A phenylalanine in a loop, set between two nearby prolines, stood out in the binding site on pyridoxamine 5'-phosphate oxidase from Actinomycetota. The site also took in nonpolar strand and helix surfaces and several arginines.

Target sequence: MLAAGRFGTLAAVRSTGHPHLSTVLYDWDPAERTVRVSTTAERLKARQLRRDPHASLHVQGPDVWSFAVAEGLAEVSEPTAVPGDTVGRELLALTPGFPDPADEAAFLAQAVTDRRVVVRLRVSRLYGTALDITG

Starting minibinder, 78 residues: QSLEELKEFLKEQFKEMKKAKSPAEVVIRFYWAVDVAGDDDDDDDDGDDVDFAEEIPILEPYYDDFMKRLEELNKRNQ

Predicted starting complex, target first:
């Protein structure tokens, strides 16, 4: 379920203590037990997780009875600053990739313009009814 | 009308994504849609509590279209 690299609901902690829920496109790295999400530095989820790293990702399966939750502590990267820097390459790896280097370069440049960051959820606990964590 | 503004933004990105001639533009516009689909720009935490229960768009069909368009453009380079 996690291995599909699809949408999930990210839960972060608001300053009020209430959970903030947002739909995210995520990538699951089973070797490092890490969920990665591409977003921008100004988005609420990025700012909340910098303040309080406690987070969970809920992924709905194909029916109402199937789900998985990845729980852990999130790291929010610095915005990619130079096309092709370490953060930019991490963001590129979250895409399906580009055979043409010109398209790759355009993506990396736009990521800098957009102040794009990687959220890295370091998963300490997995739970649910359909735990496919192997990819 | 933040819900209507969100719907219009998503419609625009989806429309422009289908017209895009560049794989990079397809990915960029899809990411712009994903960036906003699950939350709003109002970040002061003590602002209006906006109930966006109606905002939960079904993004799965957009993902399928995104992947299809991206594959179409990438095949042209083969």
């Amino acid at each position: 379920m996690l291995a599909a690299g699809r949408f999930g609901t990210l839960a972060a902690v608001r300053s009020t203590g209430h959970p903030h829920l947002s739909t995210v496109l995520y990538d699951w790295d089973p070797a490092e037990r890490t969920v990665r999400v591409s977003t921008t530095a100004e988005r609420l989820k990025a700012r909340q997780l910098r303040r309080d790293p406690h987070a969970s990702l809920h992924v709905q399966g194909p029916d109402v009875w199937s789900f998985a939750v990845a729980e852990g502590l999130a790291e929010v990267s610095e915005p990619t600053a130079v096309p092709g820097d370490t953060v930019g390459r991490e963001l590129l790896a979250l895409t399906p990739g580009f055979p043409d280097p010109a398209d790759e370069a355009a993506f990396l440049a736009q990521a800098v313009t957009d102040r794009r960051v990687v959220v890295r959820l370091r998963v300490s606990r997995l739970y649910g009814t359909a735990l496919d964590i192997t990819g | 009308q933040s819900l209507e503004e969100l719907k219009e933004f998503l419609k625009e990105q989806f429309k422009e994504m289908k017209k895009a001639k560049s794989p990079a533009e397809v990915v960029i516009r899809f990411y712009w849609a994903v960036d906003v689909a699950g939350d709003d720009d109002d970040d002061d935490d003590d602002g209006d509590d906006v109930d966006f229960a109606e905002e939960i768009p079904i993004l799965e069909p957009y993902y399928d279209d995104f992947m299809k368009r991206l594959e179409e453009l990438n095949k042209r380079n083969q």

The structures and binding effects described here, however plausible, were computed and not measured. Each candidate was made from the best design so far, called the reference, and compared with it.

At the start, binder helix 2 lay against target F98, D103, F107 and R116. An acidic loop followed, facing basic target residues such as R43, and helix 3 ran past target R6, F7 and P96.

## Candidate 1

With Y31F and V36E, the predicted interaction gained strength over the starting design. Binder Y31 had rested against target T95, F107 and R116; F31, lacking the hydroxyl, kept the latter two. Further along helix 2, V36 had only grazed target R43, whereas E36 formed a salt bridge with it. Either mutation could have helped, and both entered the reference.

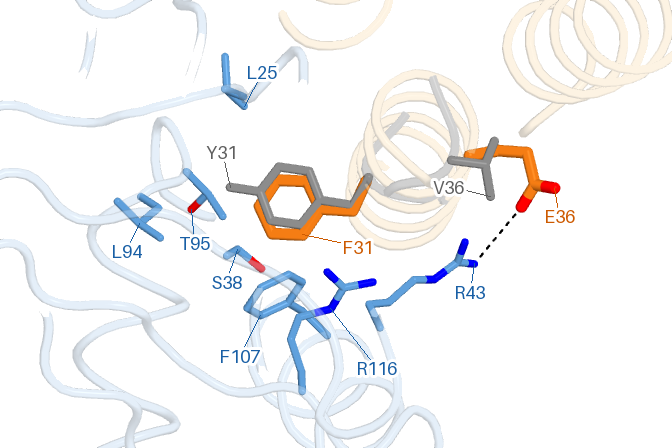
Y31F and V36E near target R43, T95, F107 and R116, with old side chains gray, new ones orange and target residues blue. Throughout, dashed lines are the polar contacts of just the one model drawn; the text goes by what most predictions agree on, which may be fewer bonds.

## Candidate 2

With P23L and E55I in place, the binder was predicted to underperform the reference. Binder P23, at the start of helix 2, had touched target F98 and D103, while E55 in helix 3 had no consistent partner. The variant could not be placed reliably on the target, so the cause remained open. Neither mutation was kept.

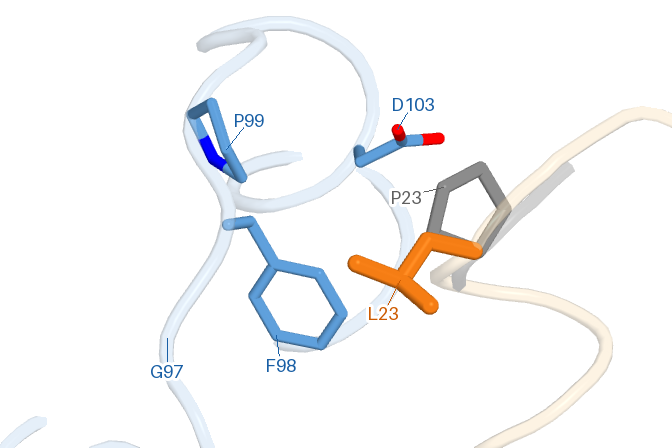
P23L beside target F98, P99 and D103.

## Candidate 3

For E36Q with D41E, predicted affinity was about flat. Neutral Q36 gave up the salt bridge to target R43, and binder loop position 41 exchanged a faint contact with target L44 for one with R43. The bridge may have been dispensable here, or the longer E41 may have compensated. The reference stayed.

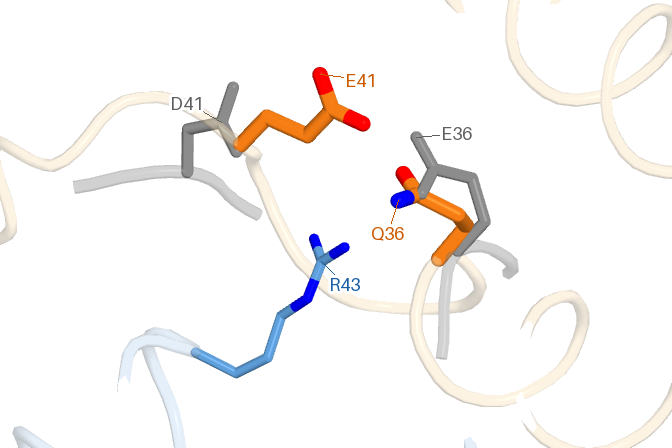
E36Q and D41E with target R43.

## Candidate 4

E60Q and L70F made what was likely a poorer binder than the reference, according to the prediction. In helix 3, E60 had brushed target F7 and L70 had leaned on target P96. No dependable pose emerged to show whether the lost charge or the larger ring was responsible, and the pair was dropped.

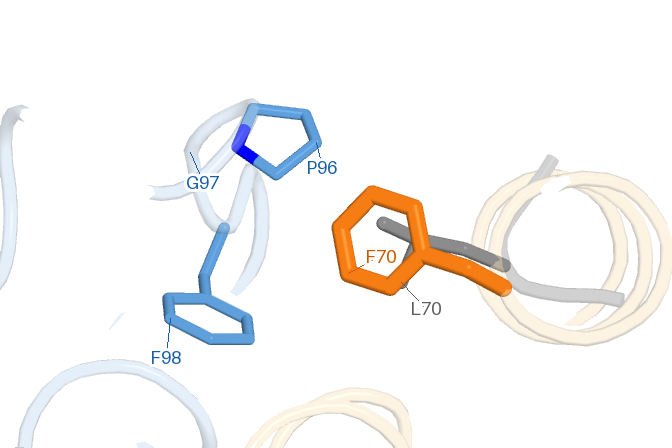
L70F beside target P96, G97 and F98.

## Candidate 5

P57R with L70F amounted to a gain for predicted binding. Binder position 57 made no lasting target contact before or after. F70 kept the leucine's contact with target P96 and also reached F98, plausibly because a ring covers more of that loop. Both mutations were carried forward. This cast suspicion on E60Q in candidate 4, although removing a proline from helix 3 may itself have helped here.

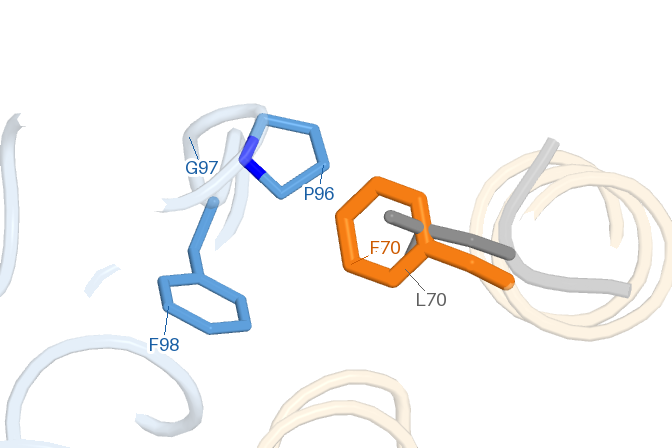
L70F with the target loop from P96 to F98.

## Candidate 6

With P23L alone, the modelled binder plausibly bound the target better. L23 still lay against target F98, and the backbones of binder L23 and A24 now hydrogen-bonded to target D103. Proline lacks an amide hydrogen, so replacing it probably let the start of helix 2 engage the carboxylate. P23L joined the reference.

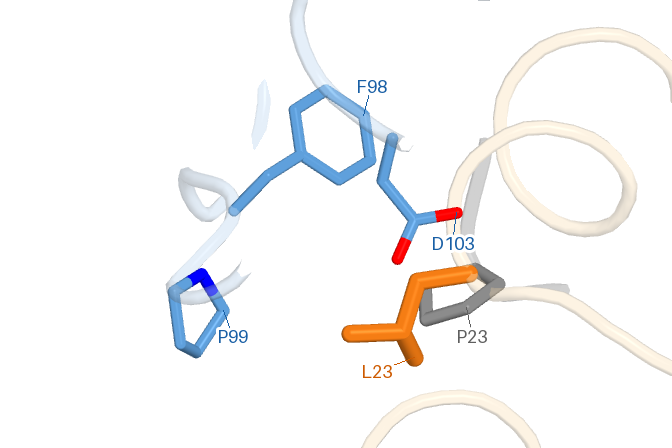
P23L with target F98, P99 and D103.

## Candidate 7

The E55I variant lost much of its predicted strength against the reference. By now binder E55 was hydrogen-bonded to T23 on a target strand, a bond that an isoleucine side chain cannot make. The salt bridges from binder E60 and D64 to target R6 also vanished, suggesting that E55 helped position helix 3. The glutamate stayed.

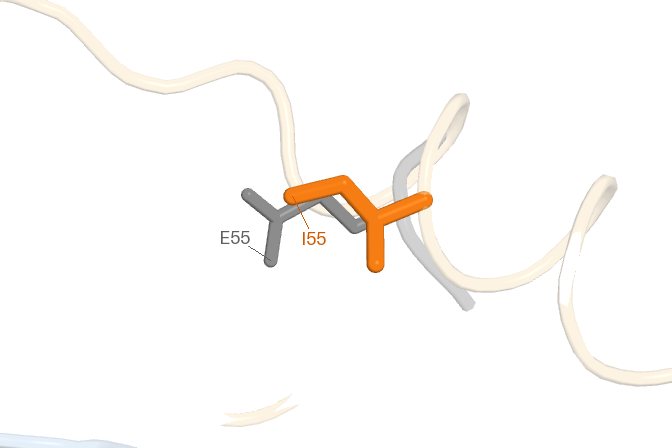
E55I, with the old binder laid onto the new pose and no target residue near enough to draw.

## Candidate 8

Carrying A24F and F66I, the binder was predicted to fall far short of the reference. Binder A24 had sat against target D103, bonding through its backbone, and F66 in helix 3 had covered target P96. A ring at 24 may have crowded the helix tip, but no trustworthy pose was available to separate that from the loss of a ring at 66. Both were discarded.

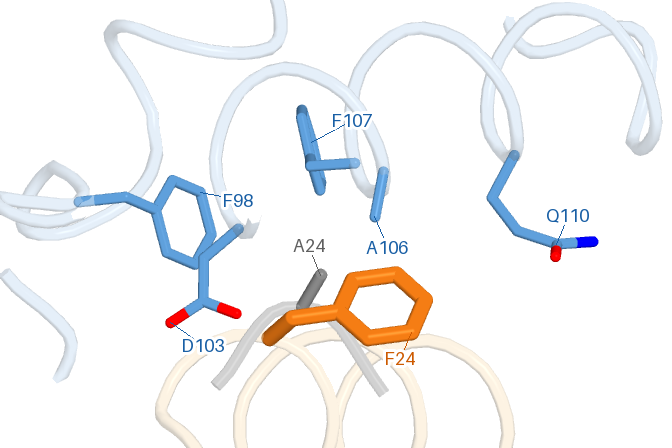
A24F among target F98, D103, A106, F107 and Q110.

## Candidate 9

For F52P, computed affinity was sharply down. Binder F52, early in helix 3, had nestled against target T9, L21 and S22. Proline kept T9 and L21 and added a backbone hydrogen bond to target T23, but lost S22, while binder E60 lost its bridge to target R6. The smaller, rigid residue probably filled this strand surface less well, and it was not adopted.

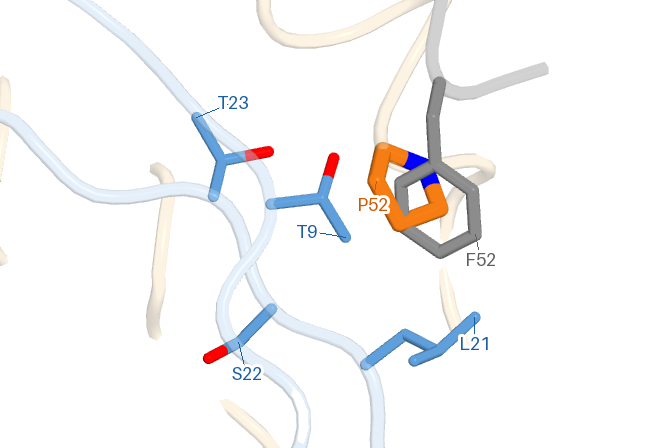
F52P against target T9, L21, S22 and T23.

## Candidate 10

F52W with E60Y gave what was expected to be a far poorer binder. Tryptophan enlarged the ring that had faced target T9, L21 and S22, and tyrosine replaced an acid that had paired with target R6 and touched F7. Either overfilling or the lost charge could explain the result, as the bound arrangement was uncertain. The reference stood.

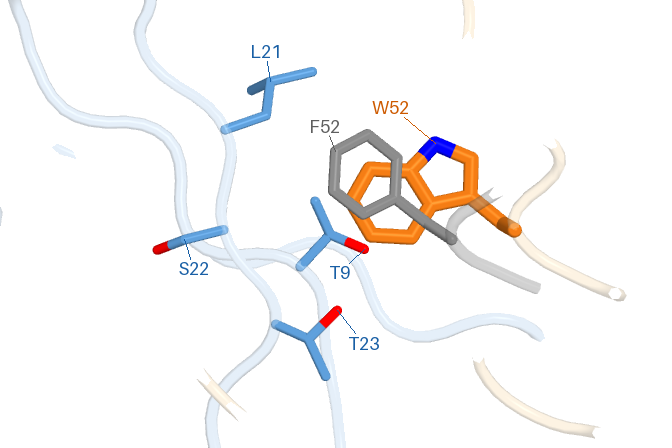
F52W near target T9, L21, S22 and T23, with the variant laid onto the earlier design's pose.

## Candidate 11

V27L and N74D together were a large loss for predicted binding. Binder V27 had fitted among target T95, F98 and F107, while N74, late in helix 3, had scarcely reached target P99. Leucine may have been too long for that nonpolar recess, but the complex was not reliably modelled and the new acid could also have contributed. Neither was retained.

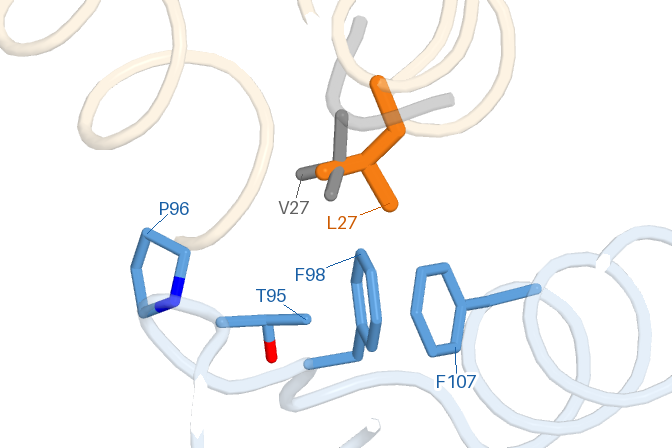
V27L near target T95, F98 and F107, with the variant laid onto the earlier design's pose.

## Candidate 12

With D35E and E60K in place, the binder was predicted to bind much worse. Binder D35 had formed a salt bridge with target R116, and E60 with target R6. One mutation lengthened an acid, while the other put a positive charge where it would presumably repel the arginine. No credible pose confirmed either effect, and both were set aside.

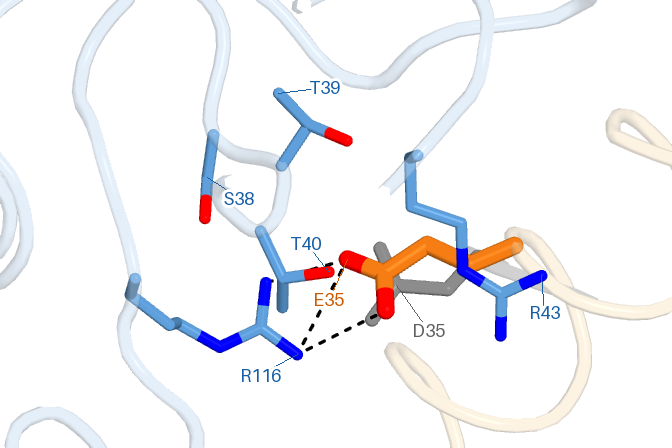
D35E near target S38, T40, R43 and R116.

## Candidate 13

The interaction modelled for E55D with I56L was far weaker than that of the reference. The shorter D55 hardly reached target T23 and lost the hydrogen bond. Binder L56 kept target F7 but traded G8 for T23. Charge alone seemed insufficient at 55, although the changed branching at 56 may have shared the blame. The reference was unchanged.

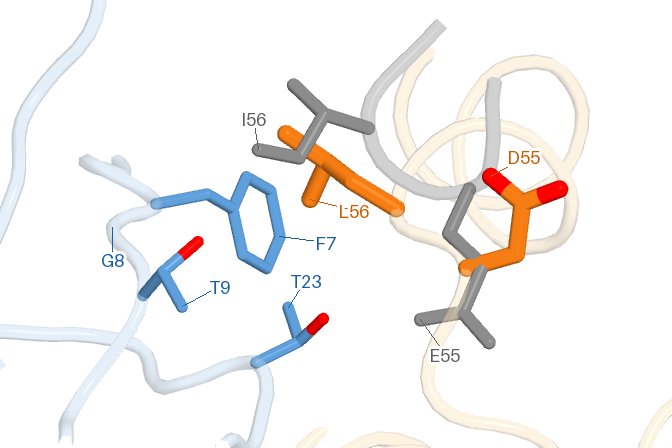
E55D and I56L beside target F7, G8, T9 and T23.

## Candidate 14

With L23E and F31L, the binder trailed the reference badly in the prediction. Binder L23 had met target F98 and D103, so glutamate risked placing one acid next to another. Binder F31 had spanned target S38, T95, F107 and R116, a space that leucine might underfill. Both explanations remained guesses without a settled pose, and the pair was dropped.

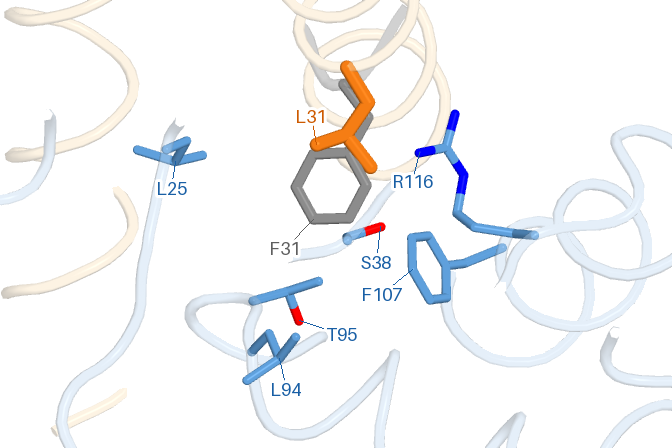
F31L among target S38, L94, T95, F107 and R116.

## Candidate 15

For E36Q with Y63F, predicted affinity fell steeply. Q36 again forfeited the salt bridge to target R43. In helix 3, F63 stayed on target F7 and L25 but lost the tyrosine's contact with R6. Since E36Q had been tolerated in candidate 3, the missing hydroxyl was a suspect, though the background and accompanying mutation differed. Neither was kept.

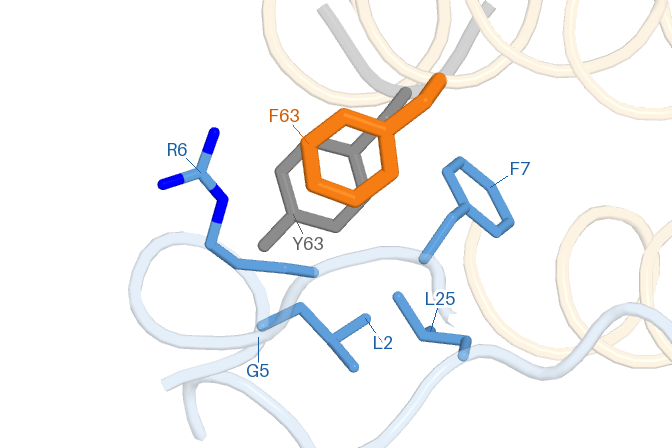
Y63F near target R6, F7 and L25.

## Candidate 16

D43N and N74K yielded what was computed to be a better binder than the reference. In the binder loop, D43 had touched target R14, whereas N43 had no regular partner. K74 settled against target P99, which asparagine had only skimmed. Lysine's long aliphatic stem may have supplied useful packing, though reducing the loop's negative charge could also have helped. Both entered the reference.

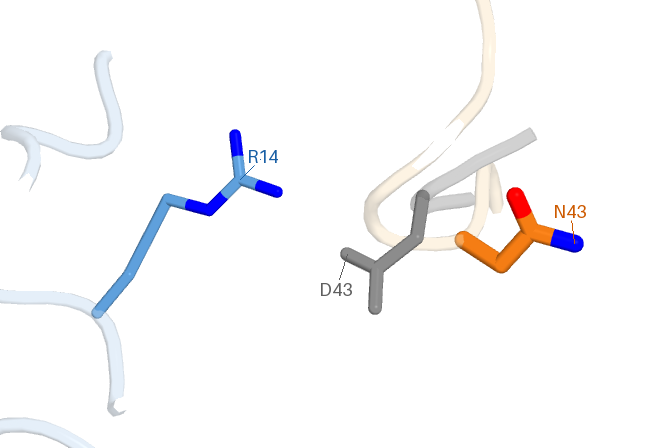
D43N with target R14.

## Candidate 17

E55I, tried on the updated reference, was a heavy loss for predicted binding. This time isoleucine did rest against target T23, but nonpolar contact apparently could not replace the glutamate's hydrogen bond. Binder W32 gained contacts with target Q110 and D114, as in candidates 7, 9 and 13, without rescuing the result. E55 was retained.

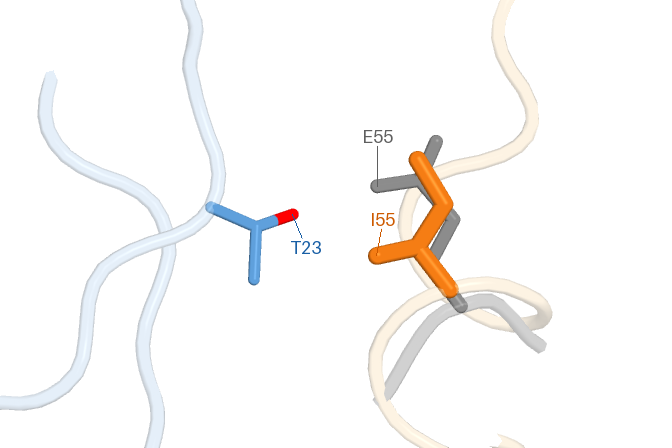
E55I beside target T23.

## Candidate 18

With L23F and Y63F in place, the binder was expected to bind far worse. The first mutation put a bulkier ring where leucine had met target F98; the second removed the hydroxyl from a residue lying on target R6, F7 and L25. The pose was too uncertain to explain the loss. Y63F had now appeared in two poor candidates, but never alone. The reference held.

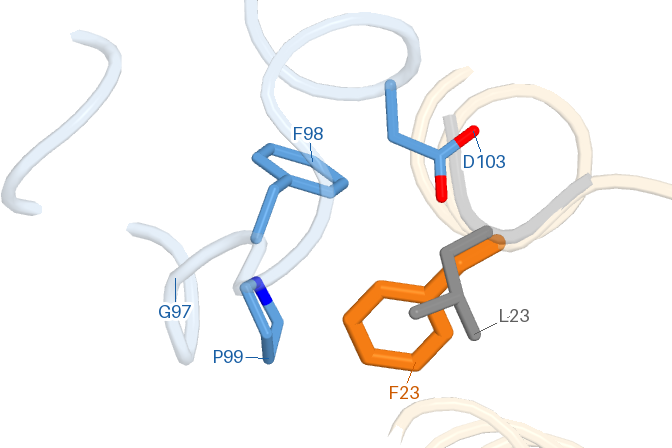
L23F near target F98, P99 and D103.

## The resulting design

Candidate 16 was the best overall and was predicted to bind far better than the start, with a confidently modelled interface. It carried P23L, Y31F, V36E, D43N, P57R, L70F and N74K.

Final sequence: QSLEELKEFLKEQFKEMKKAKSLAEVVIRFFWAVDEAGDDDDNDDDGDDVDFAEEIRILEPYYDDFMKRFEELKKRNQ

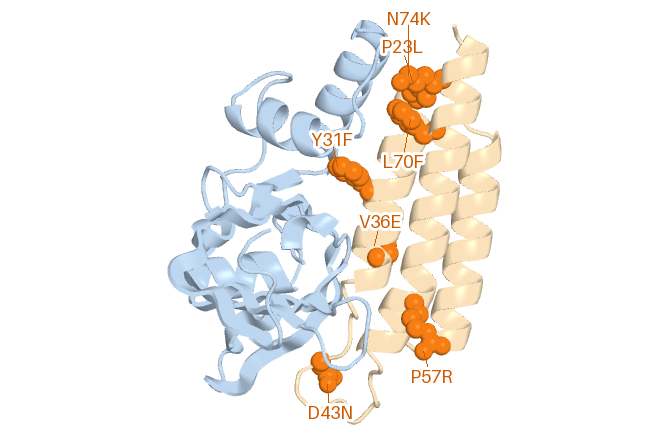
The whole final complex, with the target pale blue, the binder pale orange and side chains that differ from the start as orange spheres.

## What the target favored

The predictions favored nonpolar packing around target F98 and F107, supplied by binder L23, V27, I28 and F31. Binder F66, M67, F70 and K74 lined the target loop from P96 to P99, while F52 and Y63 covered target strand surfaces.

They also favored well-placed polar partners: free backbone amides at binder 23 and 24 for target D103, and glutamate at 55 for target T23. Acids faced the target's arginines, with binder D35 at R116, E36 and D39 at R43, and E60 and D64 at R6.

The clearest things to avoid were proline at binder 23 or 52 and isoleucine at 55, each isolated by a single mutation. Paired mutations argued more tentatively against added bulk at 24, 27 or 52, an acid or aromatic ring at 23, a shorter acid at 55, and loss of the rings at 31 and 66, the charge at 60 or the hydroxyl at 63.